Antibody variants against the Brevibacillus UPF0122 protein BRLA_c033370

The surface this antibody Fv covers on BRLA_c033370, a UPF0122 protein from Brevibacillus, is mostly helical and mixes glutamates and glutamines with nonpolar side chains. Every structure and outcome here is computed, and no binding has been measured.

Target sequence: MLEKTNQVNLLFDFYASLLKGKQREYLELYYLDDLSLSEIAEMHEVSRQAVYDHIKRAEKQLYEYDEKLKLTAKYEQRQEVVRMMINLVEATGGDDTREELLILLRQLSEMD

Starting Fv: VH: QVQLQESGPGLVKPSQTLSLTCSFSGFPFDTFRIRIGWIRQPSGKGLEWLAYISFQDTIYYNPSLKSRLTISKDTSKNQVSLKITSVTAADTAVYFCARATNGGFDYWGQGTLVTVSS VL: DIQMTQSTSSLSASVGDRVTITCRASQRIYFNLAWYQQKPGKAVKLLIYYALILESGVPSRFSGSGSGTDYTLTISSLQQEDFATYFCQQNYDDTPTFGQGTKLEIK

This is the structural model for those sequences.
């Protein structure tokens, strides 16, 4: 659950605006708000299975967006390179330019 | 520990179908970023990627071999299978299965030799 | 298809030497390159991914460099266990391709 939740949250961060209506809402309630399938079903007066099926279709849609656009893979690669640059700068002797670079690198890592 | 193990027929006659199975353990095959793939190496030659498949059933094939390849998975057994139809002597190679991530193939099996001979 | 070329098929070197192995892609691959080590009777081992990053457990004498179409693997001080065949591989698109390999032999 925790690793799957982290994966879905990452996909949601990139692609949520492409989801429609109940797809987005059900994913938010289940993964972000931590509601059970039964709680969501009661809120919307539908069966638990209907909620589950909606969530699975929404997850599949997120995976399909990412398969085409690959934003999660590009983000992972960027974060790895930024981490390497931070480590190299920290190992270098200090001056004002070094500190400015570290600030910019940390800002870049956090922009997404 | 991540482990992958190939099994295959050893010897296959020309024009038959070659079937290979990869059994894996030590990691969950339930994330969209992990693929299981097949790579082959003819004796004294380089590596040739054949196919991979994700948990979500996204499949990619080597374009030059696509018409002859079928990859499939059985998640309940932690297995991925590859079939190559209409084999010839050119299909004689060591066949590897490997786990792929965005960075590359991070764990490989030991390989299984398949010889195509009359 | 993105073609990967390792122009040197074999190299001879002695223990302690600095060794450089090169790899050229037929187009820009934006650091989407991995390096592998293959020894007879052993599983293939990932050394470097994203062109620059050492895989966990790989000795620090290995390093990757390059950009654009030209990439290199460097072994700073060759050890006995480093005699093997080395392959580069692009994973920029969904159809990965390998270089032909460079065999590193004892002099």
């Amino acid at each position: 659950m925790l690793e799957k939740t982290n994966q879905v949250n990452l996909l949601f961060d990139f692609y949520a605006s492409l989801l429609k209506g109940k797809q987005r809402e059900y994913l938010e309630l289940y993964y972000l708000d931590d509601l059970s399938l039964s709680e969501i079903a009661e809120m919307h007066e539908v069966s638990r299975q209907a909620v589950y099926d909606h969530i699975k279709r929404a997850e599949k849609q997120l995976y399909e967006y990412d398969e085409k656009l690959k934003l999660t893979a590009k983000y992972e690669q960027r974060q790895e390179v930024v981490r390497m640059m931070i480590n190299l700068v920290e190992a270098t002797g200090g001056d004002d330019t070094r500190e400015e670079l570290l600030i910019l690198l940390r800002q870049l890592s956090e922009m997404d | 520990q991540v482990q992958l193990q190939e099994s295959g027929p050893g010897l296959v006659k020309p024009s038959q179908t070659l079937s290979l199975t990869c059994s894996f353990s030590g990691f969950p095959f339930d994330t969209f970023r992990i693929r299981i793939g097949w790579i082959r190496q003819p004796s004294g030659k380089g590596l040739e990627w054949l196919a991979y498949i994700s948990f979500q059933d996204t499949i990619y094939y080597n374009p030059s071999l696509k018409s002859r390849l079928t990859i499939s998975k059985d998640t309940s057994k932690n297995q991925v299978s590859l079939k190559i139809t209409s084999v010839t002597a050119a299909d004689t190679a060591v066949y590897f299965c490997a786990r792929a991530t965005n960075g590359g193939f991070d764990y490989w099996g030991q390989g299984t030799l398949v010889t195509v001979s009359s | 298809d993105i073609q990967m070329t390792q122009s040197t098929s074999s190299l001879s070197a002695s223990v302690g030497d600095r060794v450089t192995i090169t790899c050229r892609a037929s187009q820009r691959i934006y650091f989407n390159l991995a390096w592998y080590q293959q020894k007879p009777g052993k599983a293939v081992k990932l050394l470097i991914y994203y062109a620059l990053i050492l895989e966990s457990g790989v000795p620090s004498r290995f390093s990757g460099s390059g950009s654009g179409t030209d990439y290199t693997l460097t072994i700073s001080s060759l050890q006995q266990e480093d005699f093997a065949t080395y392959f580069c591989q692009q994973n920029y698109d969904d159809t990965p391709t390998f270089g032909q390999g460079t065999k590193l032999e004892i002099k």

Residues are numbered sequentially along each chain, not by an antibody numbering scheme. Binder residues are marked heavy-chain or light-chain. Each variant is built on and compared with the baseline, the best design up to that point.

1. Light-chain Y49→M and I53→V replace a framework tyrosine that hydrogen-bonds to target E80 and a CDR-L2 isoleucine lying against target E80 and M84. Predicted binding is about the same, and the baseline stays. Valine keeps both contacts, while methionine finds no lasting partner, which suggests that the tyrosine's hydrogen bond contributes little.

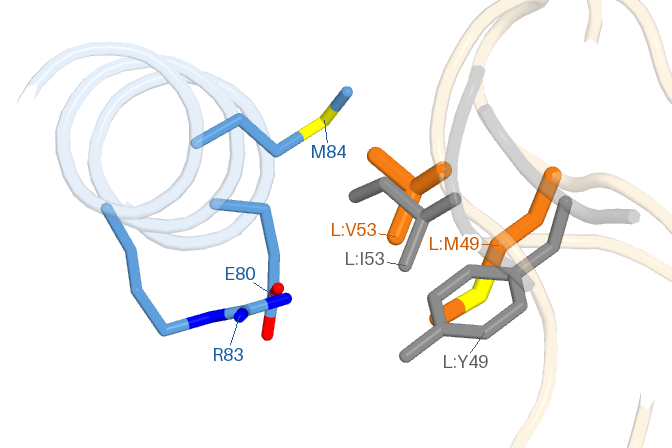
Light-chain Y49→M and I53→V near target E80, R83 and M84, with old side chains gray, new ones orange and target residues blue. Dashes in these pictures mark polar contacts in a single prediction; the text counts only contacts that most of the models share.

2. Heavy-chain T31→D changes a CDR-H1 threonine that rests on target Q7. The variant is a better predicted binder and becomes the baseline. Aspartate keeps that contact, reaches target M1 and hydrogen-bonds to the backbone of target L2. The backbones of heavy-chain D30 and F32 also gain hydrogen bonds to target Q7, and light-chain Y50 meets target E80. The carboxylate probably helps fasten the loop to the target's N-terminus.

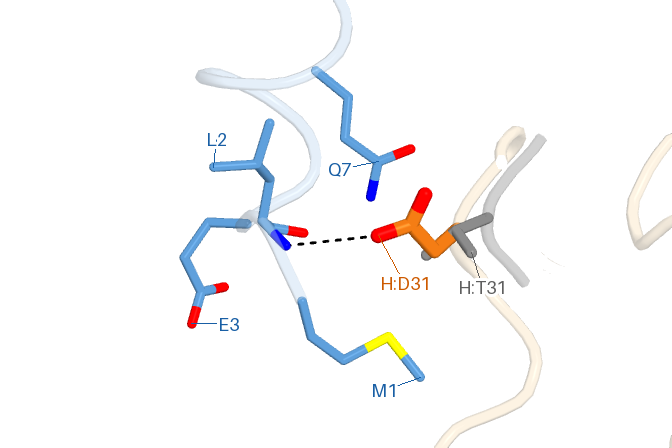
Heavy-chain T31→D with target M1, L2, E3 and Q7.

3. Light-chain L52→I alters a CDR-L2 leucine that only grazes target M84. There is no appreciable change in predicted binding, so leucine remains. Isoleucine sits more fully against the methionine, but this contact at the edge of the site seems to count for little.

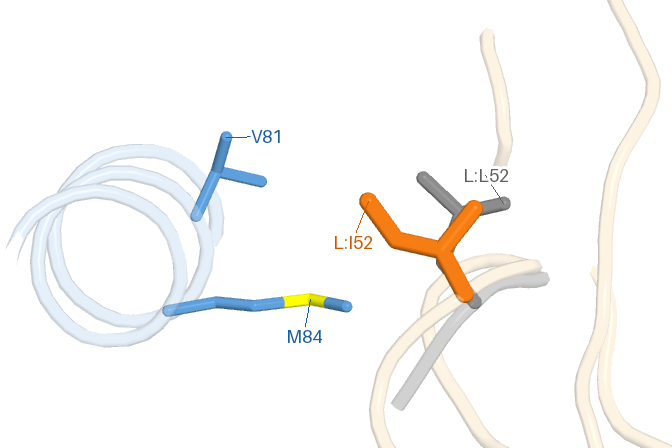
Light-chain L52→I beside target V81 and M84.

4. Heavy-chain N102→G removes a CDR-H3 side chain that lies against target A73 and hydrogen-bonds to target E76. The result is a much poorer predicted binder and is dropped. Glycine holds neither contact, and light-chain Y50 loses its packing with target E80. The asparagine likely anchors CDR-H3 to this helix, and glycine's flexibility may add to the cost.

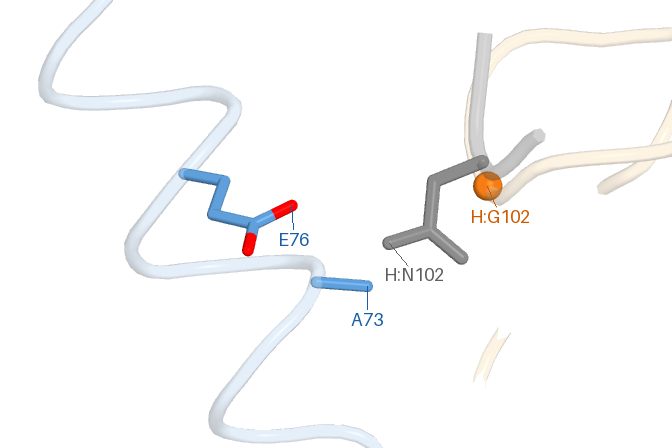
Heavy-chain N102→G with target A73 and E76.

5. Heavy-chain F32→T replaces a CDR-H1 ring nestled among target Q7, L11, Y63 and T72, at a position whose backbone also hydrogen-bonds to that glutamine. This is a far poorer predicted binder, and phenylalanine stays. The complex cannot be modelled reliably, so no new contacts can be described. A small polar side chain presumably cannot fill the largely hydrophobic space that the ring occupies.

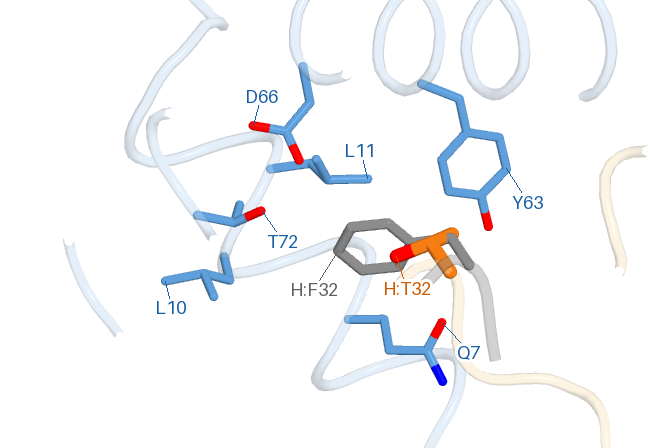
Heavy-chain F32→T among target Q7, L10, L11, Y63, D66 and T72.

6. Heavy-chain I34→K and N102→I change a CDR-H1 residue touching target M1 and the asparagine that engages target A73 and E76. Together they give a poorer predicted binder, and neither is kept. Lysine has no stable contact, while the new isoleucine meets target A73 and Q77 without the hydrogen bond. The Fv shifts: heavy-chain D31 leaves target Q7 and nears the like-charged target E3, light-chain Y30 loses its backbone bond to target Q77, and light-chain Y50 trades target E80 for V81. Lost hydrogen bonds and repulsion are plausible causes, but the two swaps' effects cannot be separated.

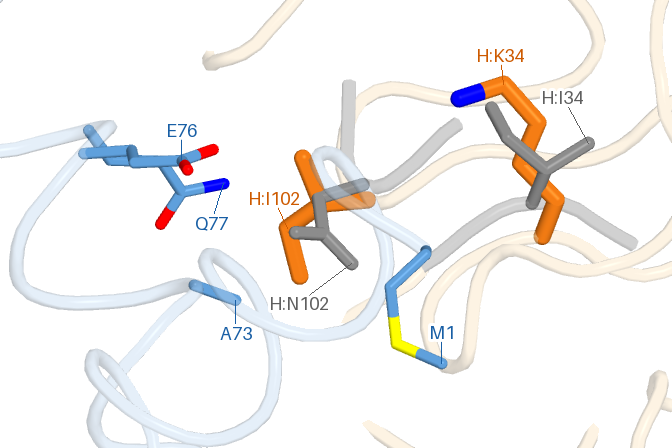
Heavy-chain I34→K and N102→I with target M1, A73, E76 and Q77.

7. Light-chain L52→F puts a ring in place of the leucine that brushes target M84. The variant is about level with the baseline as a predicted binder and is not adopted. Phenylalanine covers both target V81 and M84, again suggesting that extra nonpolar contact here earns little.

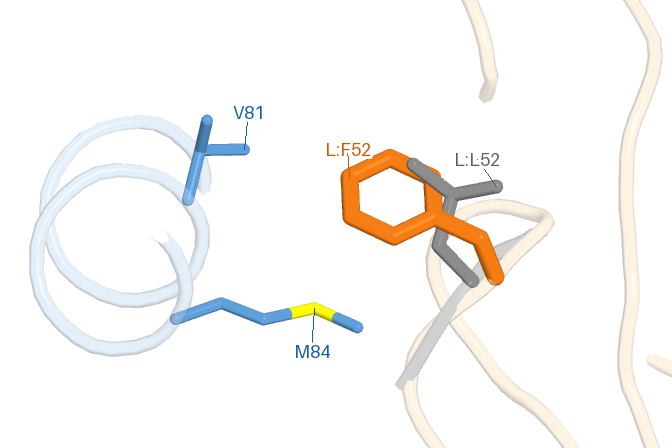
Light-chain L52→F beside target V81 and M84.

8. Heavy-chain D31→L exchanges the aspartate that contacts target M1 and Q7 and bonds to the backbone of target L2. A much poorer predicted binder results, so aspartate is retained. In a shifted pose, leucine lies against target E3 and Q7, and heavy-chain D30 loses its backbone bond to the latter, though light-chain I53 gains contact with target M84. Leucine's side chain cannot accept a hydrogen bond, which supports the idea that this position depends on polar bonding more than bulk.

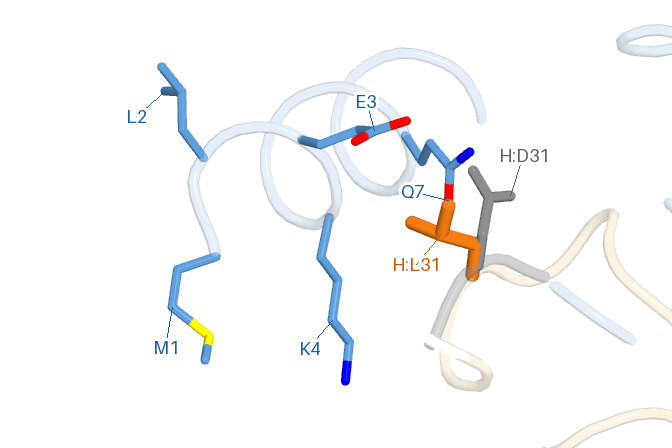
Heavy-chain D31→L with target M1, L2, E3, K4 and Q7.

9. Light-chain Y50→H and I53→N both fall in CDR-L2. The tyrosine hydrogen-bonds to target E76 and lies across target Q77 and E80, the last of which the isoleucine also touches. The pair makes a far poorer predicted binder and is discarded. Histidine retains only target Q77, and asparagine merely skims target E80 and M84. The loop probably loses much of its grip on the helix, and either swap could contribute.

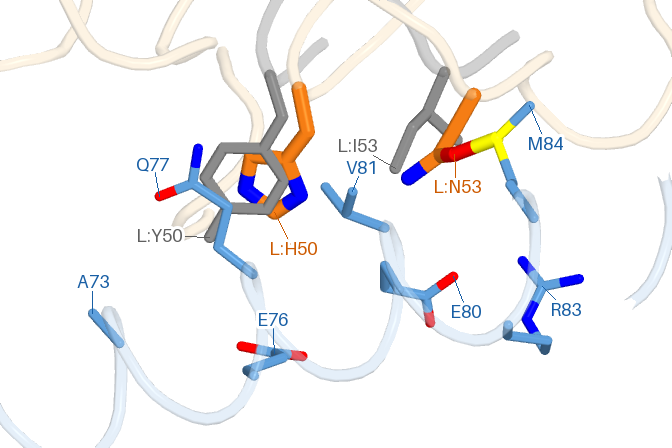
Light-chain Y50→H and I53→N along target E76, Q77, E80 and M84.

10. Light-chain Y49→E and Y50→T replace adjacent tyrosines, the first bonding to and leaning on target E80, the second spanning target E76, Q77 and E80. This variant is a poorer predicted binder, and the baseline holds. Glutamate has no persistent partner, and threonine touches only target Q77. That glutamine gains a hydrogen bond with light-chain N32 but loses one with the light-chain Y30 backbone, while light-chain I53 picks up target M84. Removing both rings and adding negative charge near an acidic surface may each hurt.

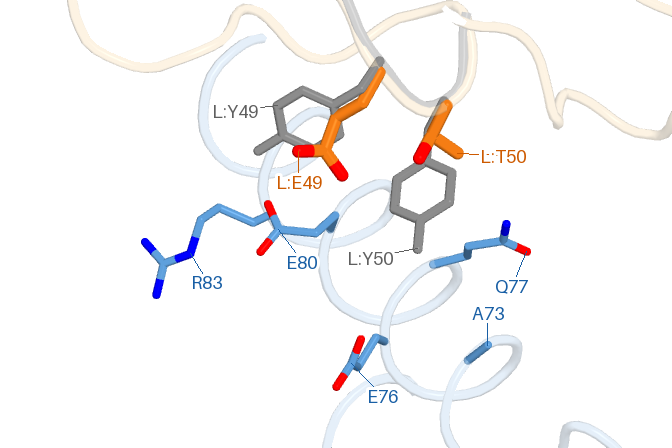
Light-chain Y49→E and Y50→T near target E76, Q77, E80 and R83.

11. Light-chain Y49→Q and Y50→F change the same tyrosines, which hydrogen-bond to target E80 and E76 respectively. The outcome is a poorer predicted binder, so both tyrosines stay. Glutamine makes no lasting contact and phenylalanine keeps only target Q77, although light-chain I53 gains target M84. Since variant 1 tolerates losing light-chain Y49, the missing hydroxyl of light-chain Y50 is the likelier cause, though it is not tested alone.

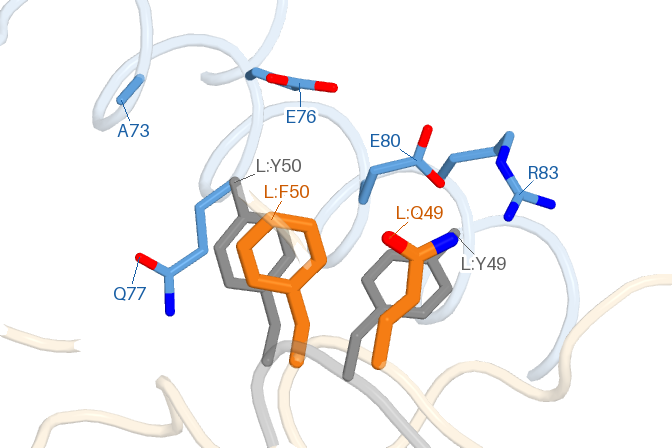
Light-chain Y49→Q and Y50→F near target E76, Q77, E80 and R83.

12. Heavy-chain T58→V alters a CDR-H2 threonine that sits against target E67. Predicted binding is essentially unchanged, and the swap is not carried forward. Valine has nearly the same shape and makes the same contact, so the threonine hydroxyl appears dispensable.

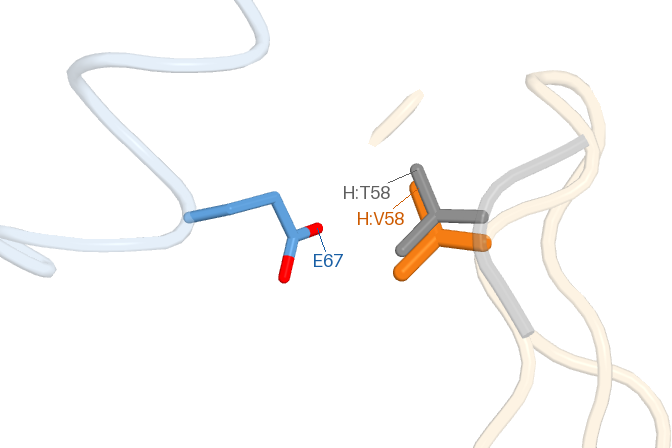
Heavy-chain T58→V beside target E67.

13. Light-chain Y30→D and F31→G replace two CDR-L1 aromatics. The first bonds to target Q77 through its backbone, and the second scarcely reaches that residue. This gives a better predicted binder, and both swaps enter the baseline. The backbone bond and the glancing contact persist, and light-chain I53 gains packing with target M84. The local contacts do not explain the improvement, and neither swap can be credited alone.

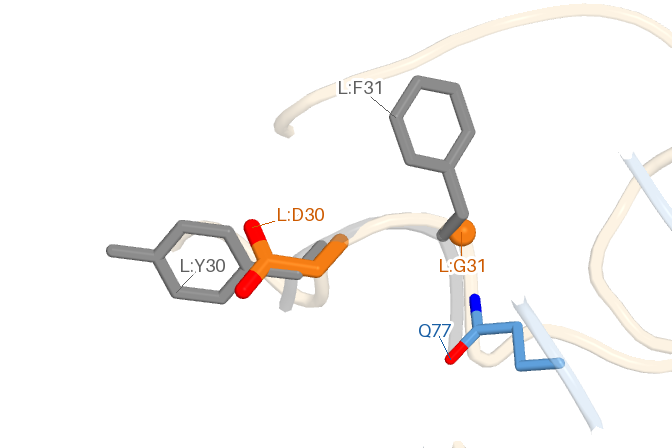
Light-chain Y30→D and F31→G with target Q77.

14. Light-chain G31→S and Y50→L change the glycine that grazes target Q77 and the tyrosine that engages target E76, Q77 and E80. The variant is a poorer predicted binder and is set aside. Serine has no stable contact, and leucine keeps only target Q77. Light-chain D30 loses its backbone bond to that glutamine, and light-chain I53 loses target M84. The tyrosine's absence is a likely cause, though serine may also disturb CDR-L1.

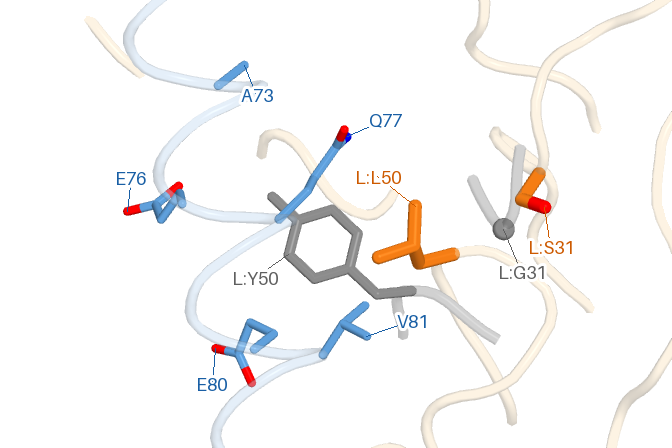
Light-chain G31→S and Y50→L near target A73, E76, Q77, E80 and V81.

15. Heavy-chain T58→F places an aromatic ring where threonine touches target E67. A better predicted binder emerges and takes over as the baseline. The ring spreads across target Y63, E64 and E67, and heavy-chain F32 additionally reaches target L10. Because valine makes no appreciable difference here, the gain probably comes from the ring's reach and broad face more than from removing a hydroxyl.

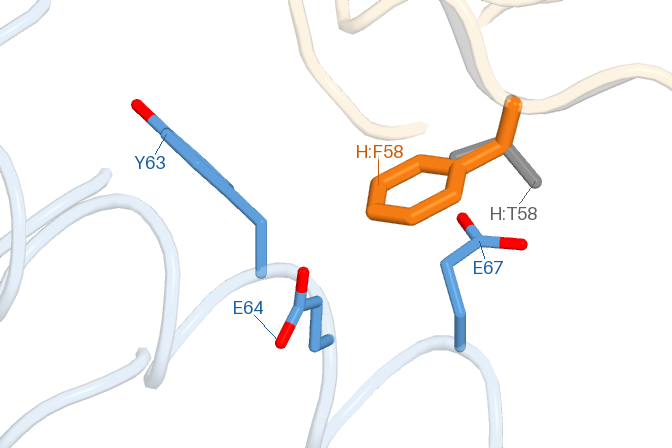
Heavy-chain T58→F with target Y63, E64 and E67, the old binder laid onto the new pose.

16. Heavy-chain D30→G and R35→G remove two CDR-H1 side chains. The aspartate bonds to target Q7 through its backbone, while the arginine forms a salt bridge with target E67 close to the like-charged target K70. The combination is a poorer predicted binder and is not kept. The backbone bond survives and heavy-chain Y60 gains packing with target E67, but the arginine's contacts vanish. Losing the salt bridge is the most direct explanation, although two glycines could also loosen the loop.

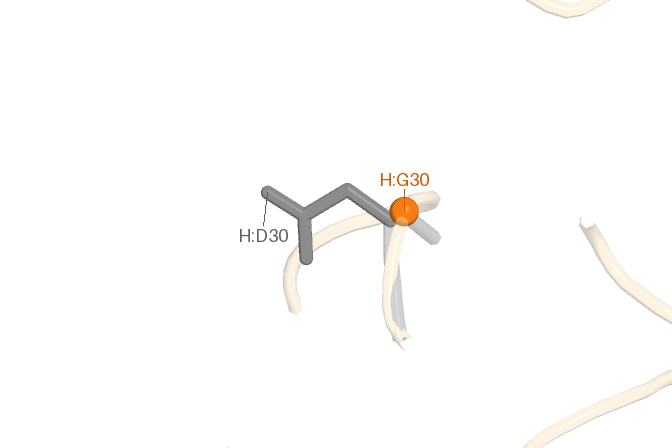
Heavy-chain D30→G, with no target residue close enough to be drawn.

17. Light-chain Y50→R and L52→Y replace the tyrosine on target E76, Q77 and E80 and the leucine now resting on target M84. The result is a poorer predicted binder, leaving the baseline in place. Arginine forms a salt bridge with target E76 and keeps Q77 but not E80, while the new tyrosine retains target M84. Given the earlier tolerance at light-chain position 52, it seems that a charge pair cannot substitute for the ring and hydroxyl of light-chain Y50.

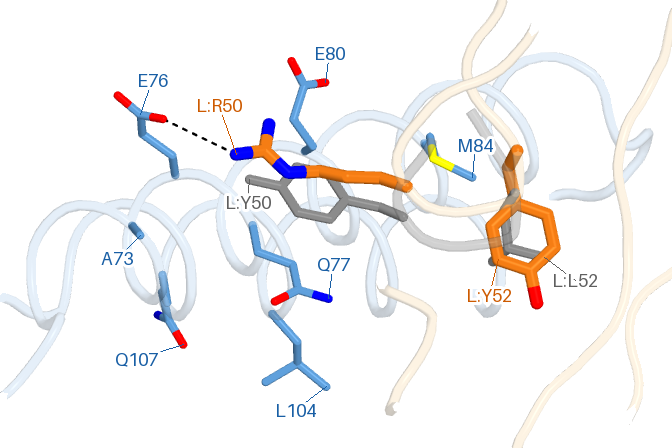
Light-chain Y50→R and L52→Y with target E76, Q77, E80 and M84.

18. Light-chain L52→F recurs on the current baseline, where leucine lies against target M84. It is neither a clearly better nor a clearly poorer predicted binder, and leucine stays. The ring again contacts target V81 and M84, reinforcing the inference that this edge accepts bulk without rewarding it.

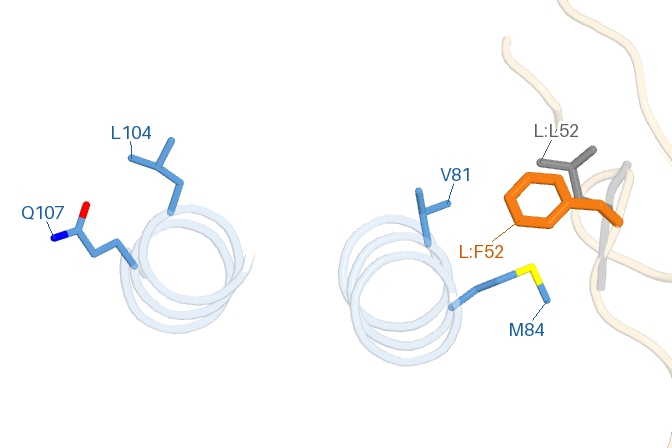
Light-chain L52→F near target V81, M84, L104 and Q107.

The best design is variant 15, which carries heavy-chain T31→D and T58→F together with light-chain Y30→D and F31→G. It is a far better predicted binder than the starting Fv, and its interface is modelled with moderate confidence.

Final Fv: VH: QVQLQESGPGLVKPSQTLSLTCSFSGFPFDDFRIRIGWIRQPSGKGLEWLAYISFQDFIYYNPSLKSRLTISKDTSKNQVSLKITSVTAADTAVYFCARATNGGFDYWGQGTLVTVSS VL: DIQMTQSTSSLSASVGDRVTITCRASQRIDGNLAWYQQKPGKAVKLLIYYALILESGVPSRFSGSGSGTDYTLTISSLQQEDFATYFCQQNYDDTPTFGQGTKLEIK

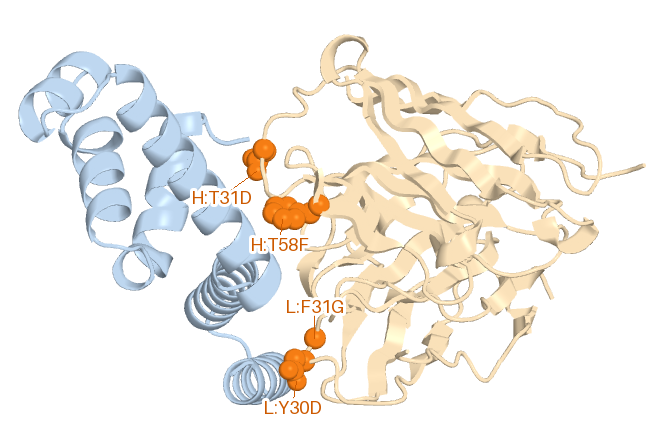
The whole final complex, with the target pale blue, the binder pale orange and side chains that differ from the start as orange spheres.

Against this target, the predictions favor aromatic packing around target Y63, supported by well-placed polar contacts. Heavy-chain F32 fills the space among target Q7, L10, L11, Y63 and T72, and heavy-chain F58 covers target Y63, E64 and E67. Aspartate is preferred at heavy-chain position 31 for the target's N-terminal backbone, and asparagine at heavy-chain position 102 for target E76. Paired swaps, which are less conclusive, support keeping light-chain Y50 across target E76, Q77 and E80, and heavy-chain R35 opposite target E67. Light-chain D30 and G31 are favored together, for reasons the contacts leave unclear.

Light-chain position 52 accepts leucine, isoleucine or phenylalanine about equally, and light-chain Y49→M with I53→V is tolerated. The predictions argue against putting a small polar residue at heavy-chain position 32, stripping the hydrogen-bonding side chains from heavy-chain positions 31 and 102, or replacing light-chain Y50, even with a residue whose charge complements the target.